# Nanobody design against a type II secretion system chaperone protein

Target, a type II secretion system chaperone protein: MTQIYDASPKELAAMAQRYLRDGILSRATYCYERLMYLGCLRRTGYLRLALVYTKQGKDNAAERVLNRYRAIYKY

Starting nanobody, numbered sequentially along the chain: QVQLQESGGGLVQPGGSLRLSCAASGDISNILLVGWYRQSPGKQRELVATIRLSGITDHVYSVKGRFTISRENAKNAWYLQMNSLKPEDTGVYYCHALSVDTGDSWGQGTQVTVSS

Predicted structure:
Amino acid sequence: MTQIYDASPKELAAMAQRYLRDGILSRATYCYERLMYLGCLRRTGYLRLALVYTKQGKDNAAERVLNRYRAIYKY
Amino acid sequence: QVQLQESGGGLVQPGGSLRLSCAASGDISNILLVGWYRQSPGKQRELVATIRLSGITDHVYSVKGRFTISRENAKNAWYLQMNSLKPEDTGVYYCHALSVDTGDSWGQGTQVTVSS
């Protein structure tokens, strides 16, 4: 079993989706933020991170991530 | 896919009011935000107002105090209440939705004409 702290970008993406599906928001947040730091967060990942922040009531963080999304994918 | 249908446009005199509606169908889970955009002849489409899943709204300066974006409790419909309408508000109004799973979706637009 891959530990969250040792996970590759591919493993982090899969774990993030499972944590989000299971409602384990803090671990989902860690995985998505790690992917973003590594430059490996994709289009749907930004939107899912915004959703995770919204579910946590972290509206300012959600806004910042959505602004990044729009800057990258404004087309 | 998310399907969006606008309604409520029409011809109105300056100072009048209209309420635009946007009905969503299809894969409507996880809509993060809905917005209204408008396009006047010869101009680029511009943002008017947004409402987020959290309920937070934002309106561009030119419509603050006159327009109000809102959401129906069932979350399948959104509205733009437009009061104190001016000729410069004339244009085609488009509903926009951003969904986690399907990205950006646009309606076909509804015409709003403000003239005497």

All structures here are computed, and every outcome rests on a prediction for the interface, not on a measured affinity.

## CDR3 and CDR1

Step 1. What happens with L33→M in the binder's CDR1 and L98→F in its CDR3?

Result: The variant greatly underperforms the starting parent sequence in silico. Binder L98 rests against target L47 and Y69, while L33 only grazes target L66 and R70. A rigid ring may fit poorly at 98, but the variant cannot be placed reliably, so its contacts are unknown.

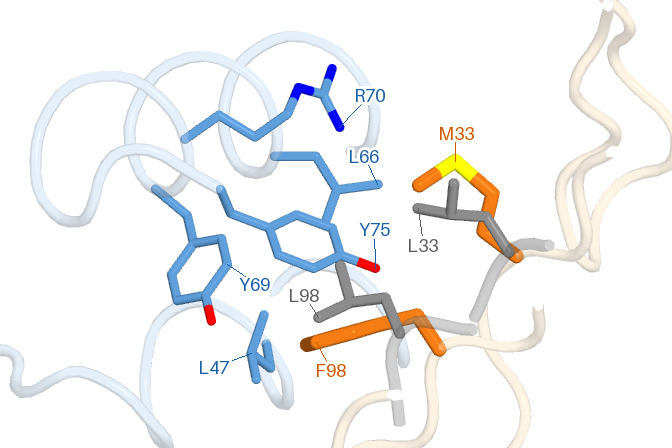
L98→F and L33→M near target L47, L66, Y69 and R70, with old side chains gray, new ones orange and target residues blue. Each close-up shows one of several predicted models, with close polar atoms joined by dashes; the description keeps to bonds found in a majority of the models.

Step 2. How do L98→D and S99→L, both in CDR3, fare?

Result: Predicted affinity is far lower, with no dependable binding geometry. Binder S99 hardly reaches target L47, whereas L98 packs there. Putting a carboxylate against that nonpolar surface is plausibly costly.

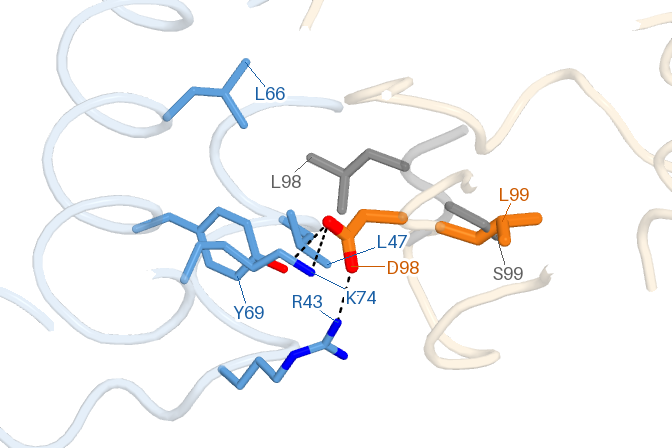
L98→D and S99→L near target L47, L66 and Y69.

Step 3. What about two aromatics, L33→Y and L98→W?

Result: The pair is computed to be highly unfavorable, and the model settles on no pose. Tryptophan may be too bulky for leucine's place against target L47 and Y69, though the tyrosine could also contribute.

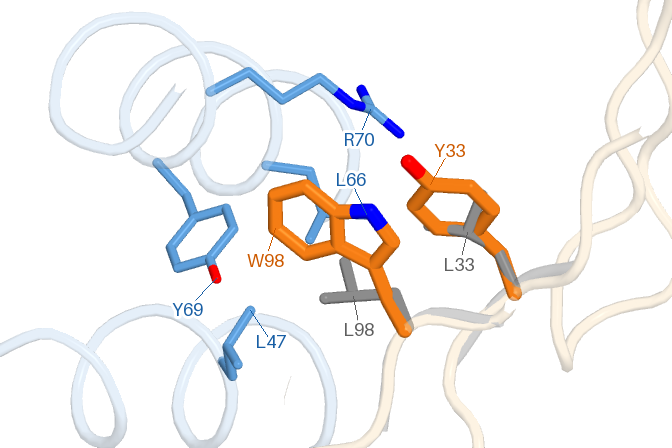
L98→W and L33→Y, laid onto the parent's pose, near target L47, L66, Y69 and R70.

Step 4. What do S99→V and V100→M do in CDR3?

Result: They are predicted to diminish binding sharply. In the parent sequence, compact V100 sits against target L47, R48 and L51. A long, flexible methionine may suit that spot less well, but no trustworthy complex emerges to show it.

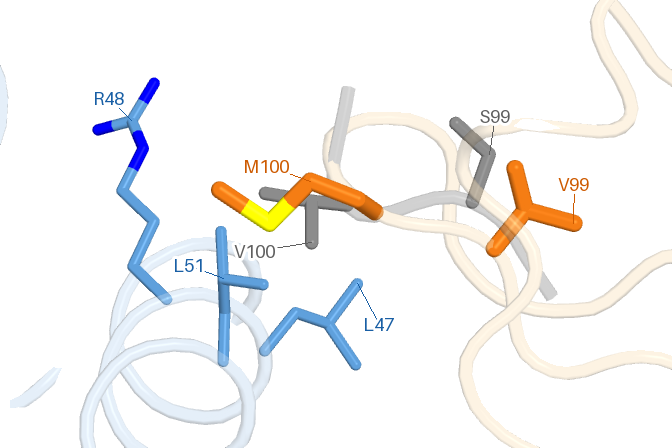
V100→M and S99→V near target L47, R48 and L51.

Step 5. And if V100→M is paired with S99→M?

Result: This variant is much less likely to bind, by the model, and its placement is uncertain. The shared methionine at 100 is a suspect, although both pairs also trade the small, polar S99 for a hydrophobic residue.

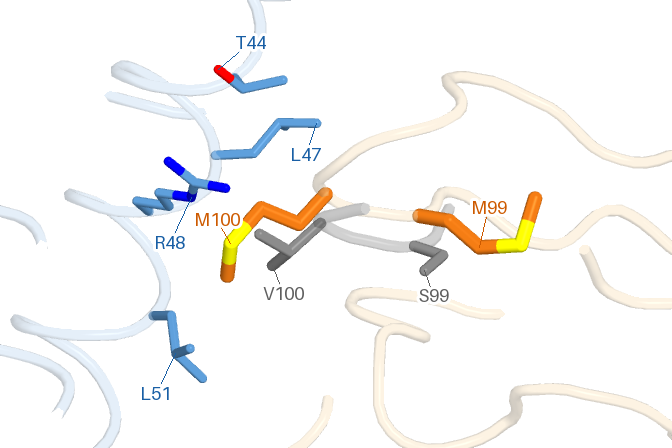
V100→M and S99→M, laid onto the parent's pose, near target L47, R48 and L51.

## CDR2 and the neighboring loops

Step 6. How does CDR2 respond to L53→I and S54→L?

Result: Computed affinity falls steeply, leaving no reliable pose. Binder L53 leans on target T54, and binder S54 lies at the fringe of target T54 and D59. Branching nearer the backbone at 53, or a nonpolar group beside the aspartate, might be responsible.

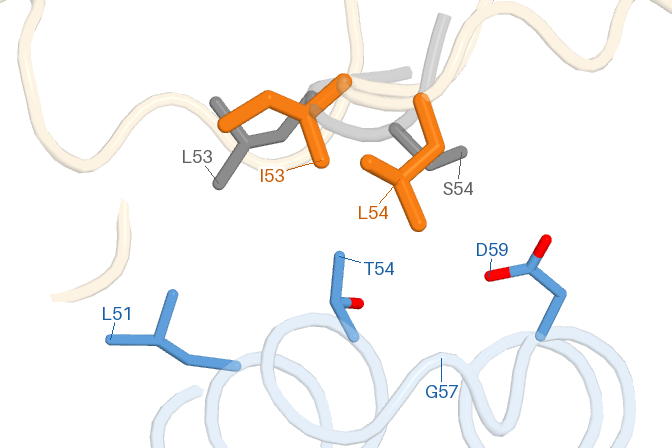
L53→I and S54→L near target L51, T54 and D59.

Step 7. What follows from R52→I in CDR2 with L98→H in CDR3?

Result: In silico, the design underperforms badly and cannot be positioned with confidence. It gives up a positive charge loosely adjoining target D59 and E63, and replaces the packing leucine at 98 with a polar ring. Either could matter.

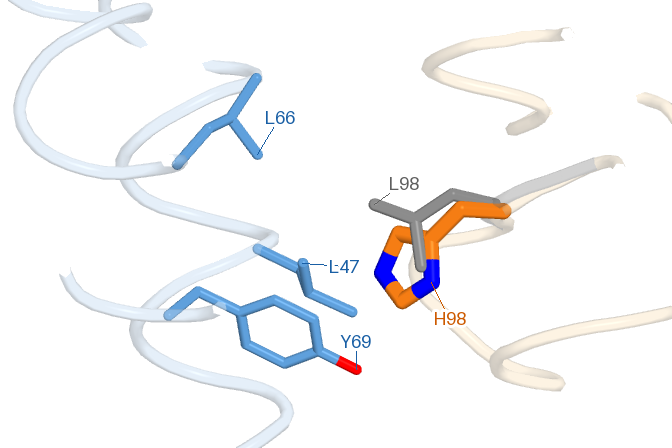
L98→H, laid onto the parent's pose, near target L47, L66 and Y69.

Step 8. How do L32→Y in CDR1 and R52→K in CDR2 compare with the parent sequence?

Result: They are computed to be strongly unfavorable, with the complex left unresolved. Lysine keeps the charge at 52, so suspicion falls more on tyrosine, which may crowd target L47 and L51 where binder L32 packs.

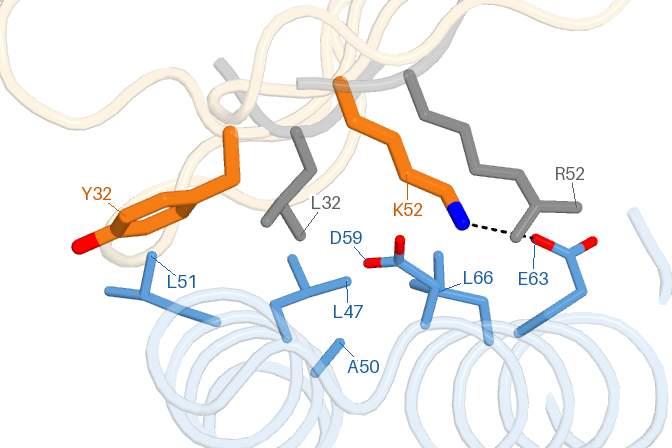
L32→Y and R52→K near target L47, L51, D59 and E63.

Step 9. What if S54→G in CDR2 accompanies L98→D?

Result: Predicted affinity is much lower, and no convincing pose forms. As in step 2, a charge replaces the leucine facing target L47 and Y69, though glycine may also loosen CDR2.

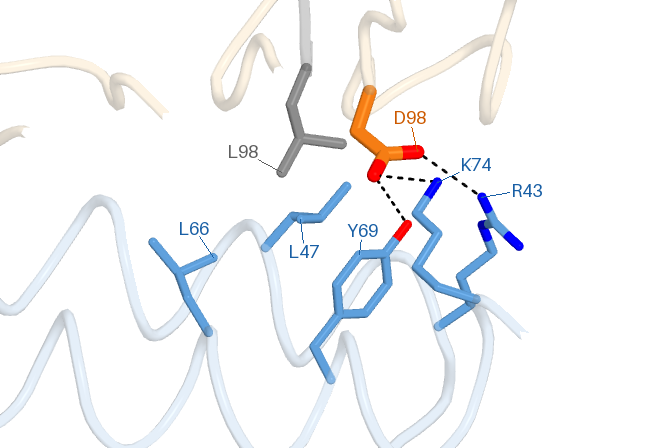
L98→D near target L47, L66 and Y69.

## Where CDR1 and CDR2 meet the target

Step 10. What comes of L33→P in CDR1 and S99→G in CDR3?

Result: The model finds binding far less likely and offers no firm geometry. Neither original residue makes much contact with the target, so lost contacts explain little. Proline restricts a backbone and glycine frees it, which could reshape the loops.

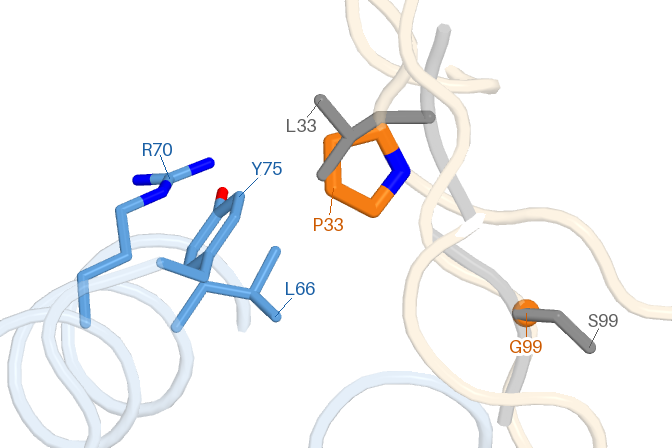
L33→P and S99→G, with target L66, R70 and Y75.

Step 11. How do R52→S and S54→T fare in CDR2?

Result: The variant underperforms in silico, though less severely than the earlier ones. Both original residues only skim the target around D59, and without a dependable pose the contacts do not explain the loss.

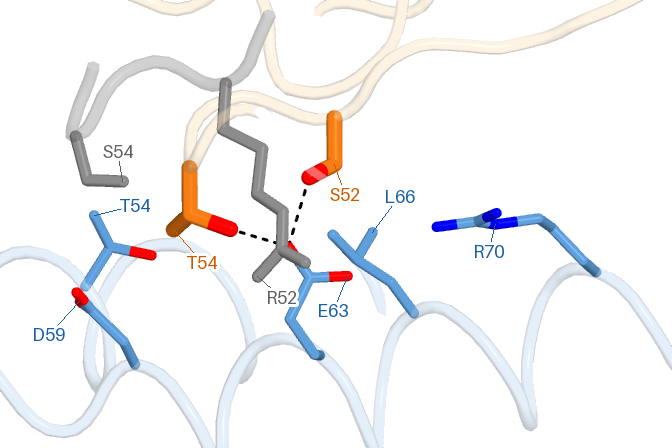
R52→S and S54→T near target T54, D59 and E63.

Step 12. What is the effect of L32→T and L33→G in CDR1?

Result: They are predicted to diminish binding greatly, and the placement becomes uncertain. Threonine offers target L47 and L51 less nonpolar surface than leucine does, while glycine removes the neighboring side chain altogether.

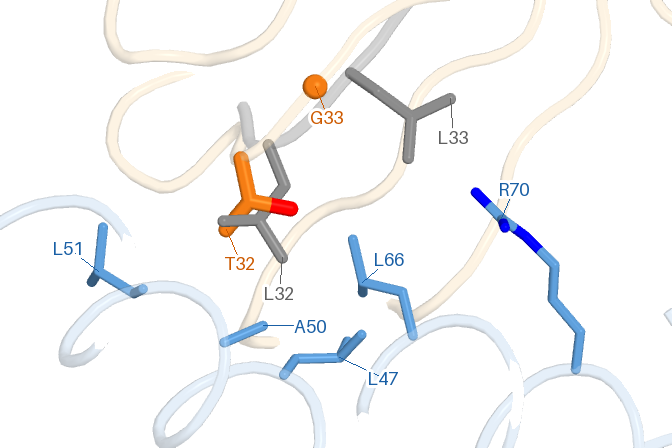
L32→T and L33→G near target L47, L51, L66 and R70.

Step 13. What about L33→R in CDR1 with L53→M in CDR2?

Result: This pair is predicted to boost binding, and both substitutions enter the parent sequence. Where leucine merely brushed the surface, binder R33 forms a salt bridge with target E63 and packs against L66, despite the like charge of target R70 nearby. Binder M53 keeps the contact with target T54 and also reaches L51.

Elsewhere, binder S54 gains a hydrogen bond to target D59, and binder L98 now meets target L66. The salt bridge is an appealing explanation, but the two substitutions are not tested apart.

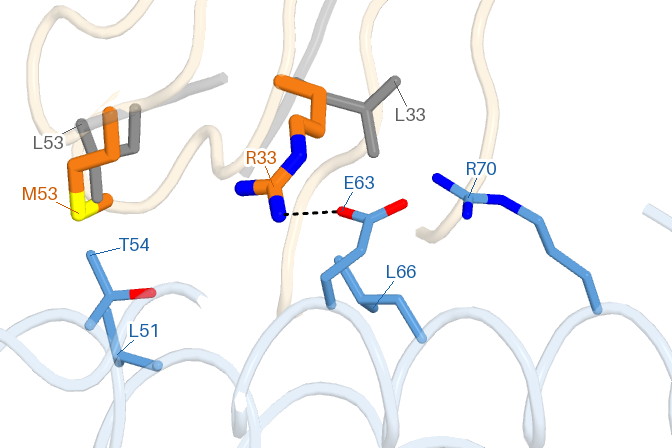
L33→R and L53→M near target L51, T54, E63, L66 and R70.

## Across the loops and the end of CDR3

Step 14. What do R52→S in CDR2 and D104→S in CDR3 do to this parent sequence?

Result: The variant outperforms it in silico, and both substitutions carry forward. Binder S104 packs against target Y75 as aspartate did, and adds a hydrogen bond to its backbone, plausibly because a hydroxyl can donate one and a carboxylate cannot. S52 stays marginal, just reaching target E63. R52→S also appears in step 11, with another partner and parent, so its own effect is unclear.

Binder L32 gains target L66, R33 hydrogen-bonds to target N67, and framework Y37 meets target Y75. The contacts added by binder M53, S54 and L98 in step 13 disappear.

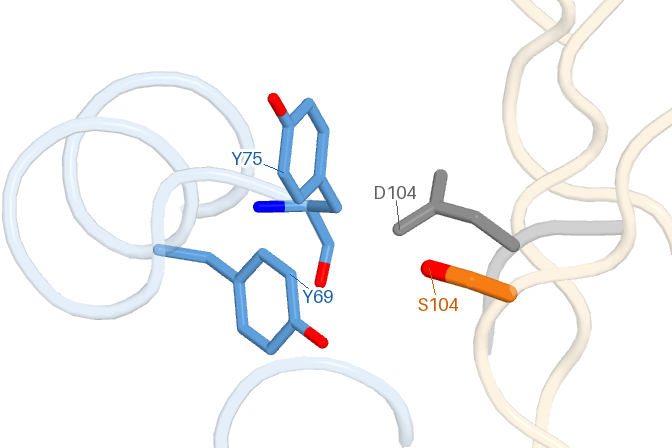
D104→S near target Y69 and Y75.

Step 15. How do the smaller side chains of L32→V in CDR1 and I56→A in CDR2 fare?

Result: Predicted affinity is lower. Binder L32 spans target L47, A50, L51 and L66, but valine retains only L66. At 56, alanine keeps target E63 and loses D59. The R33 salt bridge and the S104 contacts also vanish, and a few gains elsewhere apparently fail to compensate.

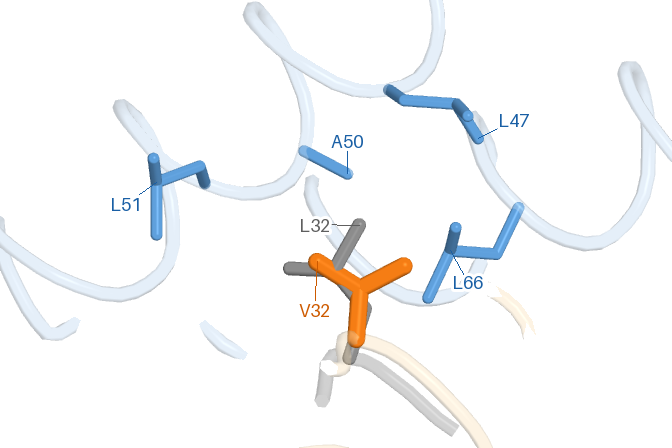
L32→V near target L47, A50, L51 and L66.

Step 16. What happens in CDR3 with L98→A and G103→L?

Result: The combination is computed to be very unfavorable, with no credible pose. Alanine probably cannot fill the space against target L47 and Y69. Binder G103 only skirts target L47, and a leucine there may crowd it or strain the loop.

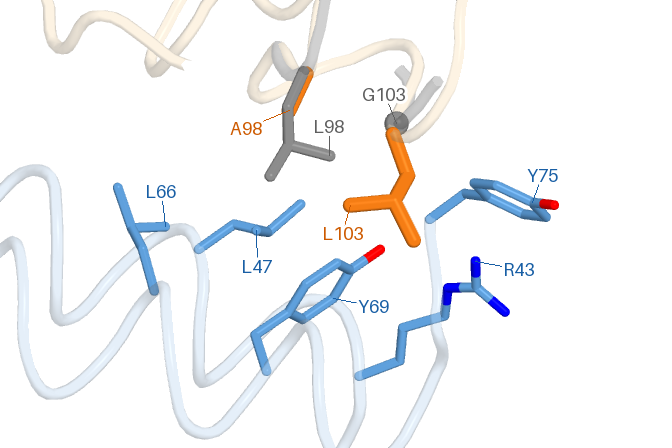
G103→L and L98→A, laid onto the parent's pose, near target L47, Y69 and Y75.

Step 17. What about S54→R in CDR2 and S104→N in CDR3?

Result: Predicted affinity is essentially unchanged, and the parent sequence stays. Binder R54 keeps serine's packing on target D59, adding a salt bridge to it and a hydrogen bond to the backbone of target T54. N104, however, loses the hydrogen bond and close packing with target Y75. The gain and loss may cancel.

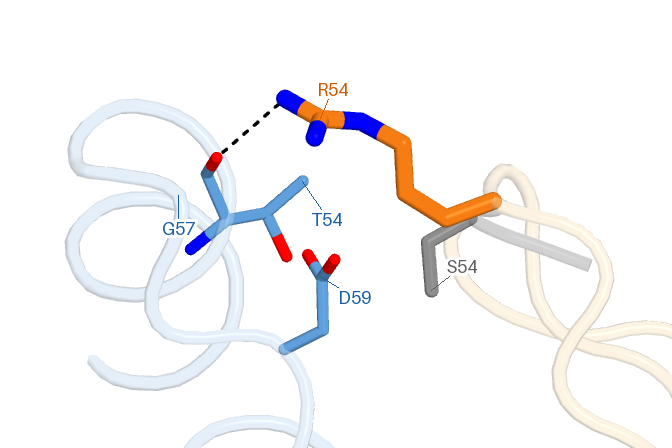
S54→R near target T54, G57 and D59.

Step 18. How do R33→E in CDR1 and D101→E in CDR3 fare?

Result: The design is far less likely to bind, by the model. Binder E33 forms a salt bridge with target R70, but faces the like charge of E63 and gives up arginine's contacts with L66 and N67. Binder D101 pairs with target R48, whereas the longer glutamate holds no stable contact. Both changes plausibly cost something.

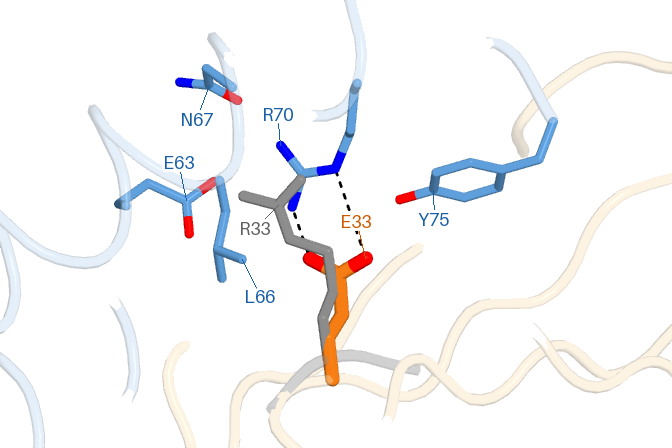
R33→E near target E63, L66, N67 and R70.

## What the target wants

The best design comes from step 14 and carries L33→R, R52→S, L53→M and D104→S. It far outperforms the start in silico, with a moderately confident predicted interface.

Its sequence: QVQLQESGGGLVQPGGSLRLSCAASGDISNILRVGWYRQSPGKQRELVATISMSGITDHVYSVKGRFTISRENAKNAWYLQMNSLKPEDTGVYYCHALSVDTGSSWGQGTQVTVSS

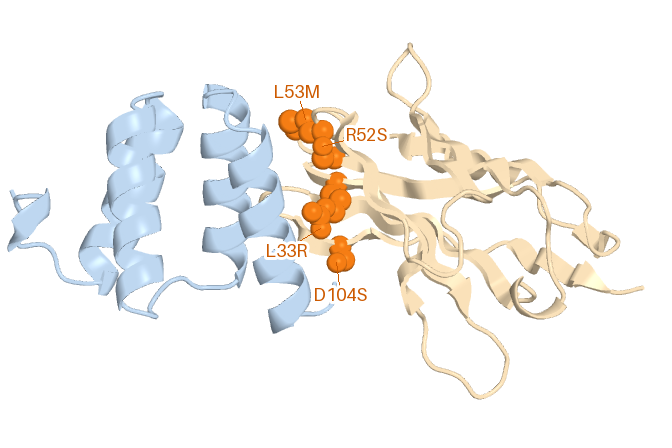
The final complex, with the target pale blue, the binder pale orange and side chains that differ from the start as orange spheres.

The predictions favor an aliphatic center on the binder: leucine at 32 against target L47, A50, L51 and L66, leucine at 98 against L47 and Y69, and valine at 100 against L51. Beside it, binder M53 covers target T54, and I56 covers D59 and E63.

Around that center, they favor arginine at 33 for target E63 and N67, and aspartate at 101 for target R48. A small hydrogen-bond donor such as serine suits 104, where it joins framework Y37 and W106 at target Y75.

Because the substitutions all come in pairs, advice on single positions remains an inference. The predictions discourage aromatic, polar or smaller replacements for the leucines at 32 and 98, methionine at 100, and glutamate at 33 or 101.